Sequence changes at the interface between an antibody Fv and a radical SAM protein

The surface covered by the binder was a largely helical face of a radical SAM protein from Eubacteriales, where acidic and basic side chains lay among aromatic residues and adjoining loops. The binder was an antibody Fv. All structures were computed, and the effect of each sequence change was inferred from the predicted interface rather than measured.

Target sequence: MTPTHFTDAVLEALGDEEWPVPVVWNCGGYEKPETLRRLEGKVQVYLPDLKYGLSEPACKYSGAADYFDWAKRAILEMFRQTGPYRMENGLLKQGVLIRHLLLPGELENTRRVIDWVAESFRPGEVLFSLMSQYTPQPGAEGKLARHVTKAEYRAAVEYMENCGITDGYTQERTSAREEYTPAFDLRGI

Starting design: VH: EVKLQQSGAELARPGTSVKLSCKASGYVDLGKYTQWIKQRPGQGLEWIGAVRLLNGQTRFSQKFKGKATLTADKSSSTAYMQLSSLSSEDSAVYFCARISTNSYKYPALVLVYWGQGTSVTVSA VL: DIVMTQSQKFMSTSIGDRVSITCKASQNIFDDLAWYQQKPGQSPKLLIYSASNRHTGVPDRFIGSESGTDFTLTISNMQSEDLADYFCQQSNDYPLAFGAGTKLELK

The two are predicted to dock like this:
């Protein structure tokens, strides 16, 4: 599936004073729903990260054992605001695109994220981007000291497809582009 | 709307097995789980486990691992539960349940649709 | 695993009374709690989801509320058709868990 250039769509719309400019909101997903409610009517496209589906990696890598509980609620509030995604002329005009970066050695974490997306949304409702281009940060240790293997990514993509998620983006590790890889910050969300 | 039709009552002897079915019809999202719940006479509800119709993936309560086997037939939208090594403790009504596809209104894991229940009686 | 505790197995009440059924979660489940009504010989029916939202067709006398890990189903102006078993269920994560149930009876 060919990704849509969401940032470019916002930038290209800036010169059209008679048309609403799509506002794109990038976030790490660790947000309170009440904060998001203050944005209602003002954001057309949300690009939340959904980094963790298990408390252990969430605590270990970001110090936020309750990450998944809050990220789920944030994404559901985003979806309540925007409704099902809408594409026009190859551009995402409205909706939620959930971004998940597969981490090396953490396939079960990714499976839990996929489980939740598959359980929570119907086809046609949200877009899901499953990415493999984790780049080890200076000083990374343990599992995070390497890139994701082709076998790991293939397993995650197969799991996603088997769970019925057909609306989104996948990339081979050798063909992935950096603009679709969320920043990974060990200090927080 | 989803409707869940369960198989008929079972009378079984201790030590045998029984296989129950739950057929979903209407707007069935195959990517979602069919849940199984046990209720003994005069008692509460116990979650047994769940099976995803699309691919047969399962989740289990630890208590029921080894007792229950969950399978699915995607083409008929039917979930199956086999109970093995039956004892009097397995005498109960067994329900299947599913979530709503209305994700605007209902969060996941809220059981909106319920089958009518299947009574299993285990007697010597 | 998340454990749901309904400490009162039976509650005696009268038509017209205000009745409160409680349920406690063993850990924070935010508002991920559902209430079900079950009458003899019937399947459970969803009453409340997300701790306080009524399912379609549920009378407004059924009120769900929460405080921390304590959840309450209140029936204002109890009716004869409300005599049933009531179960809470956490909908936060697998494994799913139900409370043991509370049976409403007439005095």
């Amino acid at each position: 599936m060919t990704p849509t250039h969401f940032t470019d769509a916002v930038l290209e719309a800036l010169g059209d004073e008679e048309w609403p400019v799509p506002v794109v909101w990038n976030c790490g997903g660790y947000e309170k729903p009440e904060t998001l409610r203050r944005l209602e009517g003002k954001v057309q496209v949300y690009l939340p990260d959904l980094k963790y589906g298990l408390s252990e990696p969430a605590c270990k890598y970001s110090g936020a054992a309750d990450y998944f509980d809050w990220a789920k609620r944030a994404i559901l509030e985003m979806f309540r605001q925007t409704g099902p995604y809408r594409m026009e002329n190859g551009l995402l005009k409205q909706g939620v695109l959930i971004r998940h970066l597969l981490l090396p050695g953490e396939l079960e974490n990714t499976r839990r994220v996929i489980d939740w997306v598959a359980e929570s949304f119907r086809p046609g409702e949200v877009l899901f981007s499953l990415m493999s281009q984790y780049t080890p940060q200076p000083g990374a240790e343990g599992k995070l000291a390497r890139h994701v293997t082709k076998a790991e990514y293939r397993a995650a993509v197969e799991y996603m497809e088997n769970c019925g998620i057909t609306d989104g983006y996948t990339q081979e590790r050798t063909s992935a582009r950096e603009e679709y890889t969320p920043a990974f910050d060990l200090r927080g969300i | 709307e989803v409707k869940l039709q369960q198989s008929g009552a079972e009378l079984a002897r201790p030590g045998t097995s029984v296989k129950l079915s739950c057929k979903a019809s209407g707007y069935v999202d195959l990517g979602k789980y069919t849940q199984w719940i046990k209720q003994r006479p005069g008692q509460g509800l116990e979650w047994i486990g769940a099976v995803r119709l699309l691919n047969g993936q399962t989740r289990f309560s630890q208590k029921f691992k080894g007792k229950a086997t969950l399978t699915a037939d995607k083409s008929s939208s039917t979930a199956y539960m086999q109970l093995s090594s039956l004892s009097s403790e397995d005498s109960a009504v067994y329900f299947c349940a599913r979530i709503s596809t209305n994700s605007y209104k209902y969060p996941a894991l809220v059981l909106v649709y319920w089958g009518q229940g299947t009574s299993v009686t285990v007697s010597a | 695993d998340i454990v749901m505790t309904q400490s009162q197995k039976f509650m005696s009440t009268s038509i017209g009374d205000r009745v409160s059924i409680t349920c406690k979660a063993s850990q924070n489940i935010f508002d991920d709690l559902a209430w079900y009504q079950q009458k003899p010989g019937q399947s459970p029916k969803l009453l409340i989801y997300s701790a306080s939202n009524r399912h379609t067709g549920v009378p407004d006398r059924f009120i769900g509320s929460e405080s921390g890990t304590d959840f309450t189903l209140t029936i204002s102006n109890m009716q004869s058709e409300d005599l049933a078993d009531y179960f809470c269920q956490q909908s936060n994560d697998y494994p799913l868990a139900f409370g043991a149930g509370t049976k409403l009876e007439l005095k």

Residues are numbered sequentially along each chain, not by an antibody convention. The prefixes H: and L: mark the binder's heavy and light chains, and target residues have no prefix. In the starting model, CDR-H1 lay against A118, E119 and F121, while CDR-H2 met D115, Y159, N162 and C163. CDR-H3 reached F79, R122 and E125, and the light chain covered the helix bearing D69, W70, K72 and R73.

The first variant carried L:D32→G, and its predicted binding was, in short, far better. The aspartate in CDR-L1 had formed a salt bridge with R73, which glycine only grazed. Elsewhere, however, L:N92 gained a hydrogen bond to R73, and L:Y94 gained one to E119. Removing the side chain may have let the light chain settle into a fit worth more than the lost ion pair. This variant became the working design.

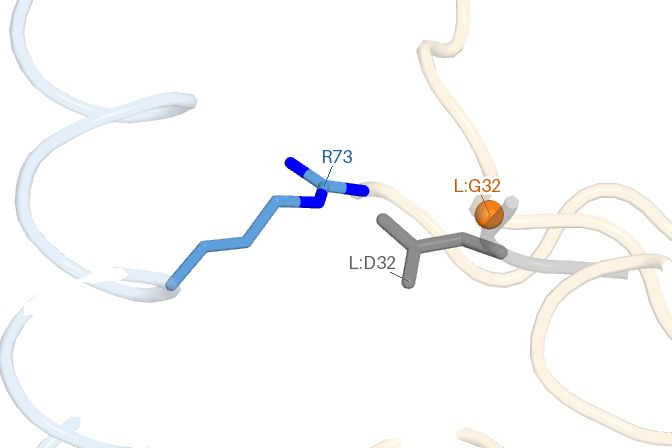
The change L:D32→G beside R73, with the old side chain in gray, the new residue in orange and the target in blue. Only one of the repeated predictions is pictured each time, with dashes for its possible hydrogen bonds; the description keeps to bonds found in a majority of the models.

The binder was next altered by H:Y27→F and H:S103→P together, and what followed for predicted binding was severe impairment. H:Y27 in CDR-H1 had rested against R122, while H:S103 in CDR-H3 had touched F79 and hydrogen-bonded to E125 and the S120 backbone. The variant could not be placed reliably on the target. Proline may have distorted the loop, but its effect could not be separated from the loss of the tyrosine hydroxyl. Neither change was kept.

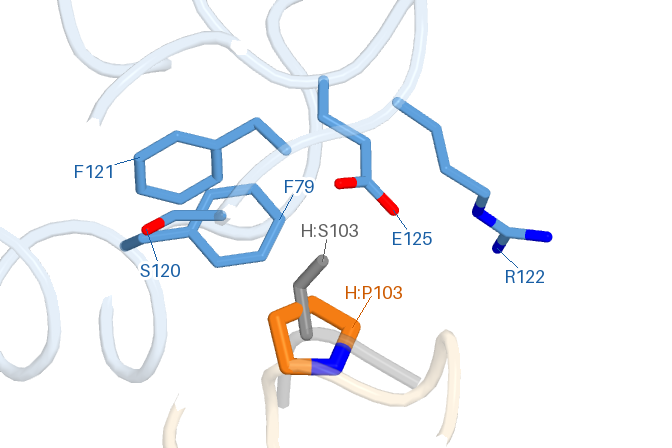
The change H:S103→P, shown with target residues F79, S120, F121, R122 and E125.

Engineered into the working design, L:D93→T greatly loosened predicted binding. This CDR-L3 aspartate had formed a salt bridge with R112, whereas threonine found no lasting partner, and H:K32 also lost its packing against A118. A neutral hydroxyl was probably a poor substitute for a carboxylate facing an arginine, and the aspartate was retained.

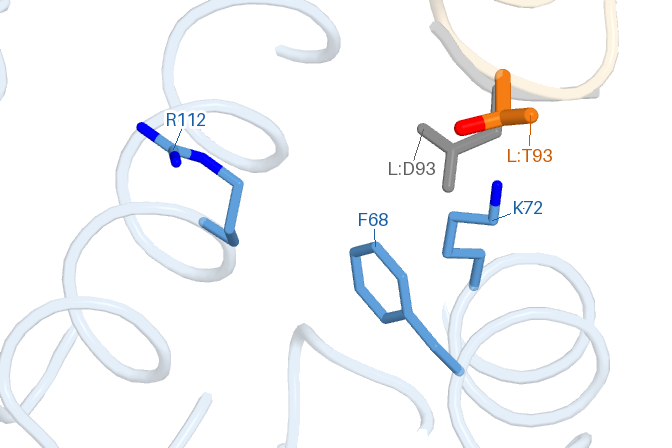
The change L:D93→T, with F68, K72 and R112 of the target.

Once H:S103→R and L:Y94→H were made, the modelled interaction was preserved at about its previous level. The arginine lay along L76, F79, S120 and F121 and hydrogen-bonded to the backbone of E119 and S120, but lacked the serine's bond to E125. In CDR-L3, histidine gave up the tyrosine's hydrogen bond to E119 and only brushed that residue and R112. Packing of H:Y104 against P84 and of H:A108 against E119 was also lost. Gains and losses may have cancelled, and the working design stayed as it was.

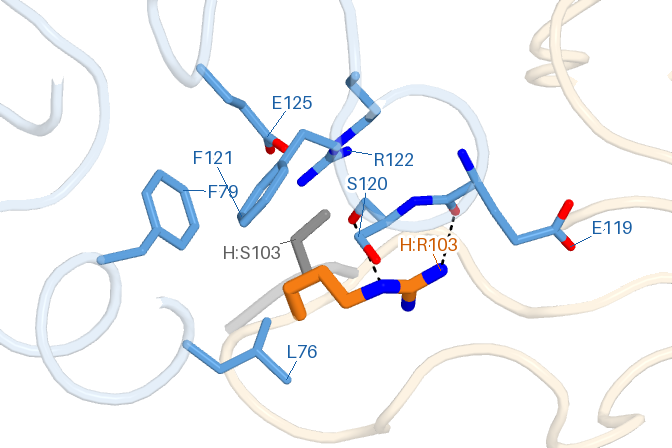
The change H:S103→R among target residues including L76, F79, E119, S120 and F121.

In a word, the predicted effect of H:T101→P was neutral. This CDR-H3 residue no longer packed against R122 but kept its backbone hydrogen bond to it, suggesting that the threonine side chain contributed little. The change was not carried forward.

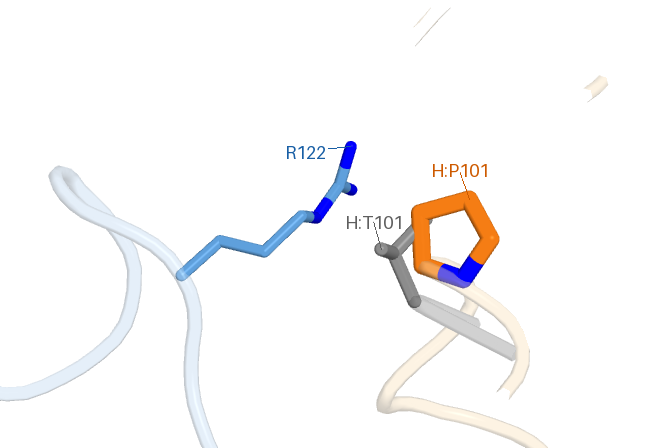
The change H:T101→P next to R122 of the target.

The changes H:G31→D and H:R59→K were then combined, and the computed consequence was a large loss of binding. H:G31 had lain at the edge of contact with A118 and C163, and H:R59 had formed a salt bridge with D115 despite the like charge of nearby R112. No dependable bound arrangement emerged for the variant. The new carboxylate may have been unwelcome near an acidic helix, or lysine may have paired less well with D115. Both changes were discarded.

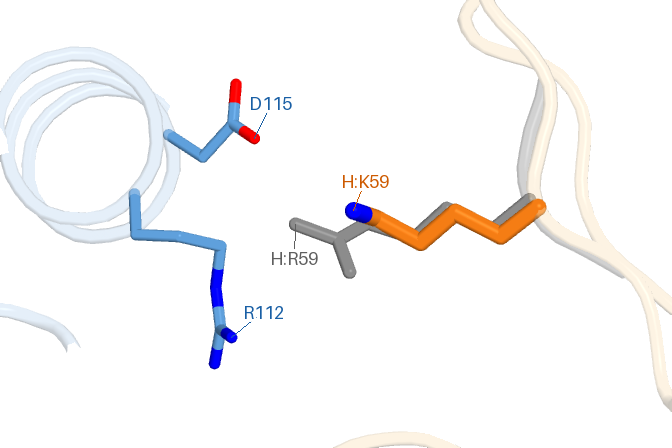
The change H:R59→K near R112 and D115, with the variant laid onto the earlier design's pose.

Introduced into CDR-H2, H:L54→G weakened predicted binding. Leucine had only skimmed N162, C163 and G164, and glycine made no consistent contact. Such light contacts hardly explained the loss, although glycine may also have made the loop more flexible. The leucine stayed.

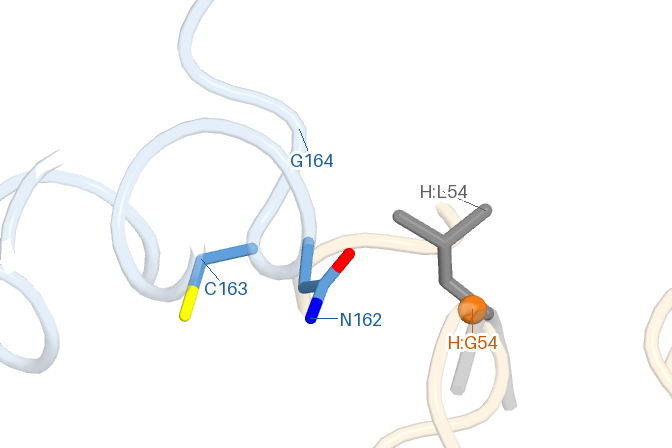
The change H:L54→G opposite target residues N162, C163 and G164.

With H:L109→I in place, the predicted interaction remained much as in the working design. Both isomers made only glancing contact with E119 from CDR-H3, so moving the branch point apparently mattered little, even though H:K32 lost its packing against A118. The change was not adopted.

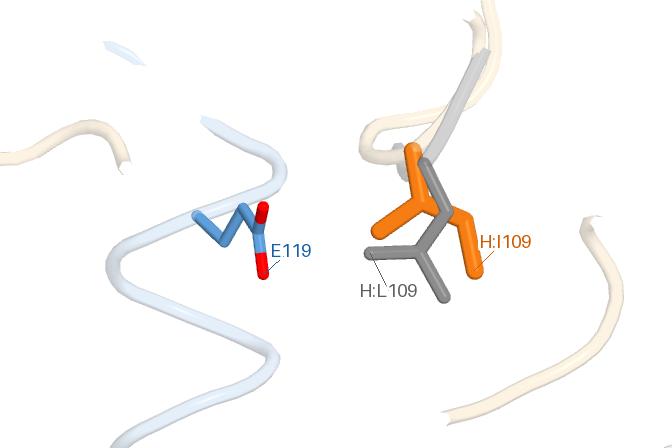
The change H:L109→I beside E119 of the target.

The prediction for L:G32→K could be summed up as far worse. Glycine had sat just within reach of R73, and with lysine the model gave no trustworthy placement of the binder. A long, positively charged side chain would plausibly both crowd this site and repel the arginine. Glycine was retained.

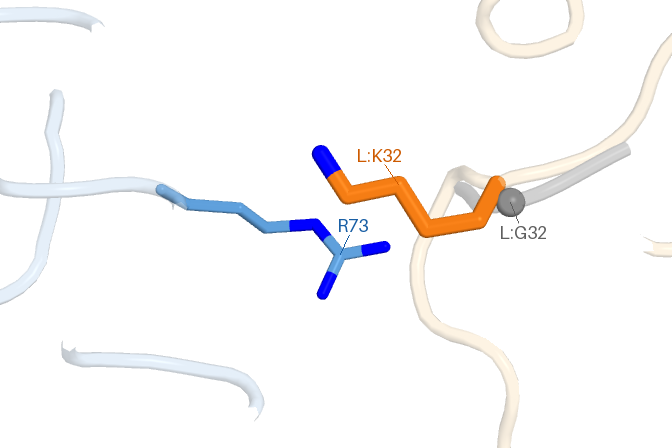
The change L:G32→K near R73, with the variant superimposed on the earlier design's pose.

The binder was changed by H:S103→Y alone, and a steep fall in predicted binding followed. Serine had fitted against F79 while bonding to E125 and the S120 backbone, but the new complex was too uncertain for contacts to be assigned. Size alone seemed an incomplete explanation, since arginine had been tolerated here alongside L:Y94→H. A rigid ring may have been unable to fit where a flexible chain could, and the variant was set aside.

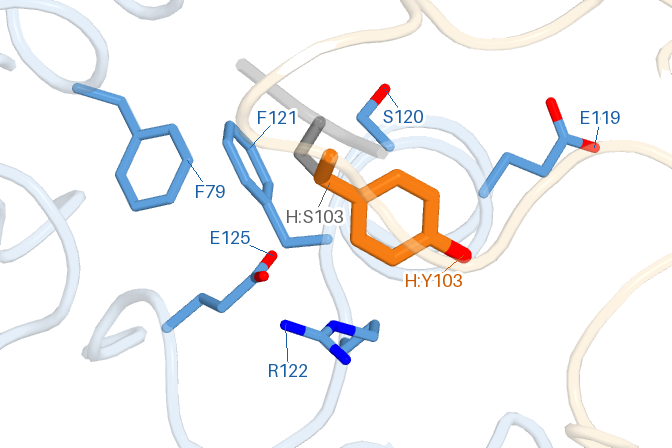
The change H:S103→Y, with F79, E119 to R122, and E125 of the target.

Built into the working design, H:G31→R tightened predicted binding. Where glycine had scarcely reached A118 and C163, arginine extended from CDR-H1 to hydrogen-bond with the F121 backbone and lie against P123 and G164. Its long side chain, tipped with hydrogen-bond donors, appeared well suited to the exposed backbone of these loops. That gain seemingly outweighed the loss of the H:T101 backbone bond to R122 and of the H:Y104 contact with P84. The change was carried forward.

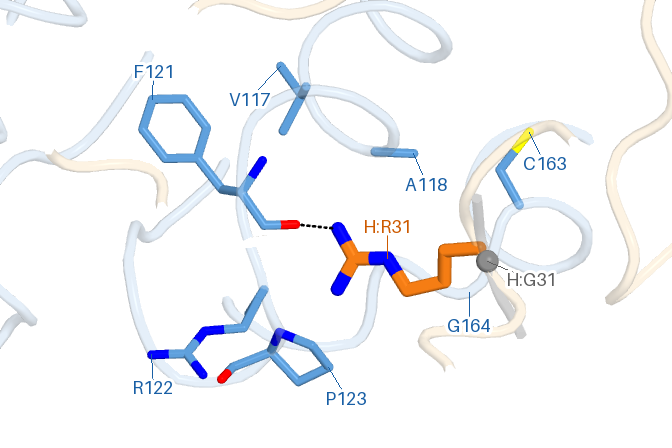
The change H:G31→R among target residues including A118, F121, P123, C163 and G164.

Once H:S103→A and L:Y94→W were made, the modelled interaction was strengthened. Alanine surrendered the serine's hydrogen bonds to S120 and E125 but nestled against F121 as well as F79, a sensible setting for a methyl group. Tryptophan kept both the hydrogen bond and the packing that tyrosine had made with E119, while offering a broader ring. Either change could have been responsible, and both entered the working design.

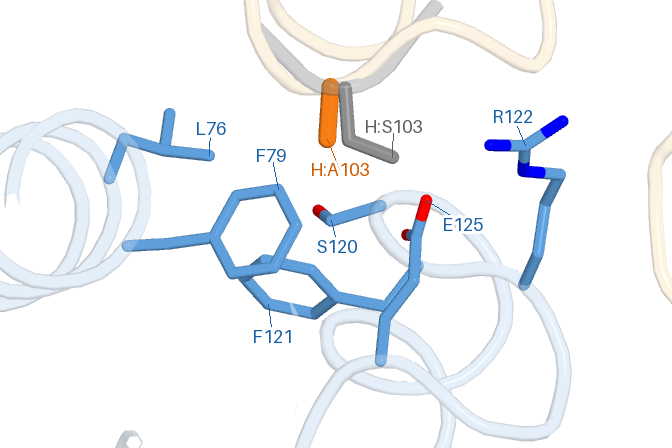
The change H:S103→A, with target residues including L76, F79, S120, F121 and E125.

For H:N102→D, the one-word summary of the prediction was neutral. Neither asparagine nor aspartate held a steady contact with the target, so the added charge probably had little to act on. H:Y104 lost its contact with G83 at no evident cost, and the working design kept the asparagine.

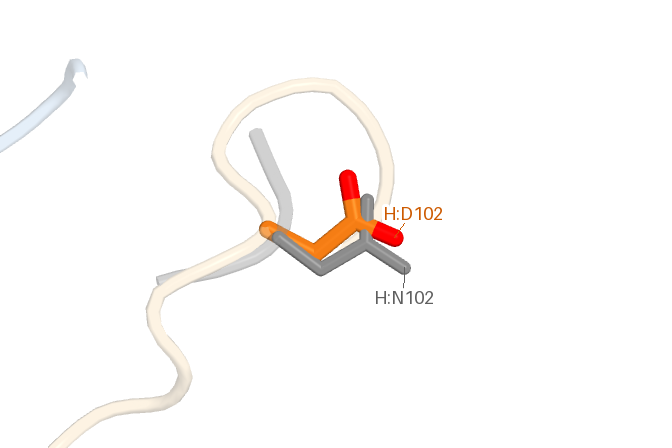
The change H:N102→D, with no target residue close enough to be drawn.

The next variant bore L:D93→V, and the result was a severe impairment of predicted binding. Valine lost the salt bridge to R112 and made only marginal contact with K72. H:Q57 also lost a hydrogen bond to D115, and H:A103 its packing against F79. A new salt bridge from H:R59 to E119 and the restored H:T101 backbone bond to R122 did not compensate. Together with the threonine result, this pointed to a need for negative charge at L:93, and the change was rejected.

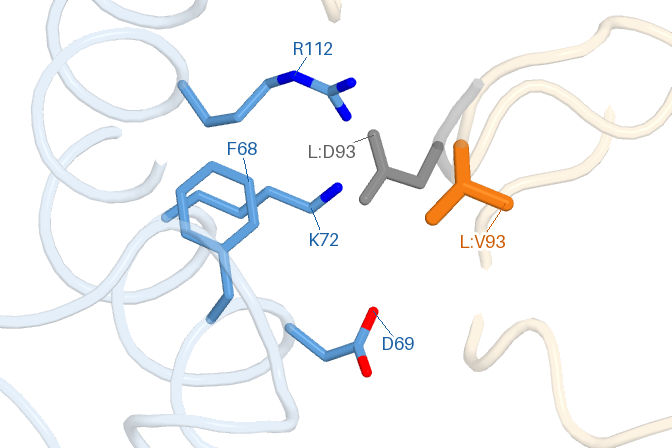
The change L:D93→V, with F68, D69, K72 and R112 of the target.

Engineered together into the working design, H:Y104→W and L:W94→K greatly weakened computed binding. The new CDR-H3 tryptophan still met F79 and G83 but exchanged R80 for P84. The lysine formed a salt bridge with E119 in place of the ring's hydrogen bond and packing, and H:Q57 lost its bond to D115. An added ion pair thus did not ensure a better prediction, although the loss could not be assigned to either change alone. Neither was kept.

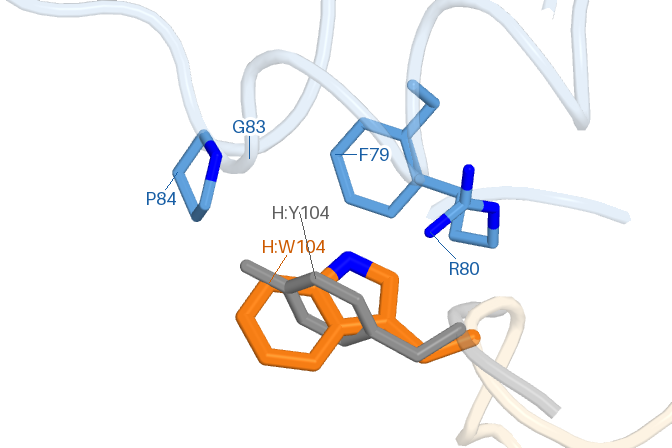
The change H:Y104→W against target residues F79, R80, G83 and P84.

Once L:G32→M was made, the predicted interaction was badly undermined. Methionine pressed against R73, which glycine had only grazed, and the neighbouring L:D31 lost its salt bridge to that arginine. Acidic, basic and nonpolar side chains had all fared far worse than glycine here, suggesting a constraint of space or backbone shape more than of charge. Glycine remained.

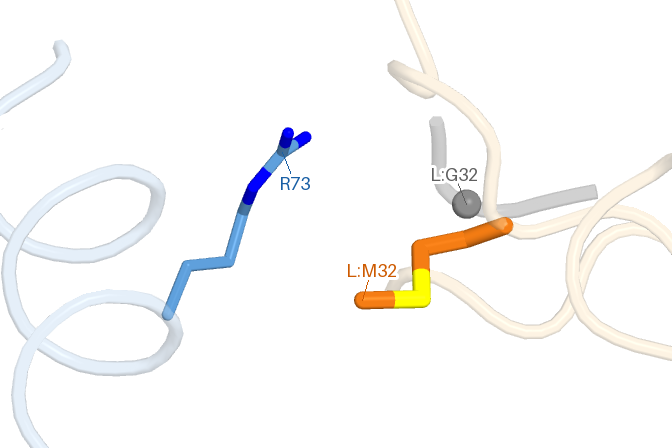
The change L:G32→M beside R73 of the target.

The best design overall combined L:D32→G, H:G31→R, H:S103→A and L:Y94→W. Its interface was modelled with confidence, and it was predicted to bind far better than the starting design.

Final design: VH: EVKLQQSGAELARPGTSVKLSCKASGYVDLRKYTQWIKQRPGQGLEWIGAVRLLNGQTRFSQKFKGKATLTADKSSSTAYMQLSSLSSEDSAVYFCARISTNAYKYPALVLVYWGQGTSVTVSA VL: DIVMTQSQKFMSTSIGDRVSITCKASQNIFDGLAWYQQKPGQSPKLLIYSASNRHTGVPDRFIGSESGTDFTLTISNMQSEDLADYFCQQSNDWPLAFGAGTKLELK

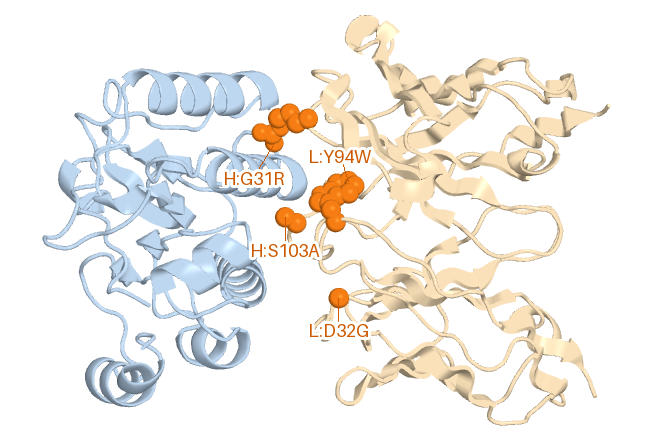
The whole final complex, with the target in pale blue, the binder in pale orange and the side chains that differ from the start as orange spheres.

The predictions most clearly favored glycine at L:32, beside R73, and aspartate at L:93, opposite R112. They also favored arginine at H:31, reaching the F121 backbone, and leucine over glycine at H:54, next to C163. Alanine at H:103, against F79 and F121, and a hydrogen-bonding tryptophan at L:94, against E119, were favored as a pair. The rest of the modelled interface relied largely on H:R52 and H:R59 pairing with D115, H:K32 bonding to the target backbone, H:Y104 covering F79, and L:F30, L:D31 and L:N92 engaging the R73 helix, although none of these was changed in isolation. The changes tried at H:101, H:102 and H:109 made little difference.

The predictions argued against adding a side chain at L:32, removing the charge at L:93 or placing tyrosine at H:103. They also disfavored H:Y27→F with H:S103→P, H:G31→D with H:R59→K, and H:Y104→W with L:W94→K. Overall, they favored a binder that left room around R73, met R112 and D115 with opposite charges, and offered hydrogen-bond donors to the backbone near F121.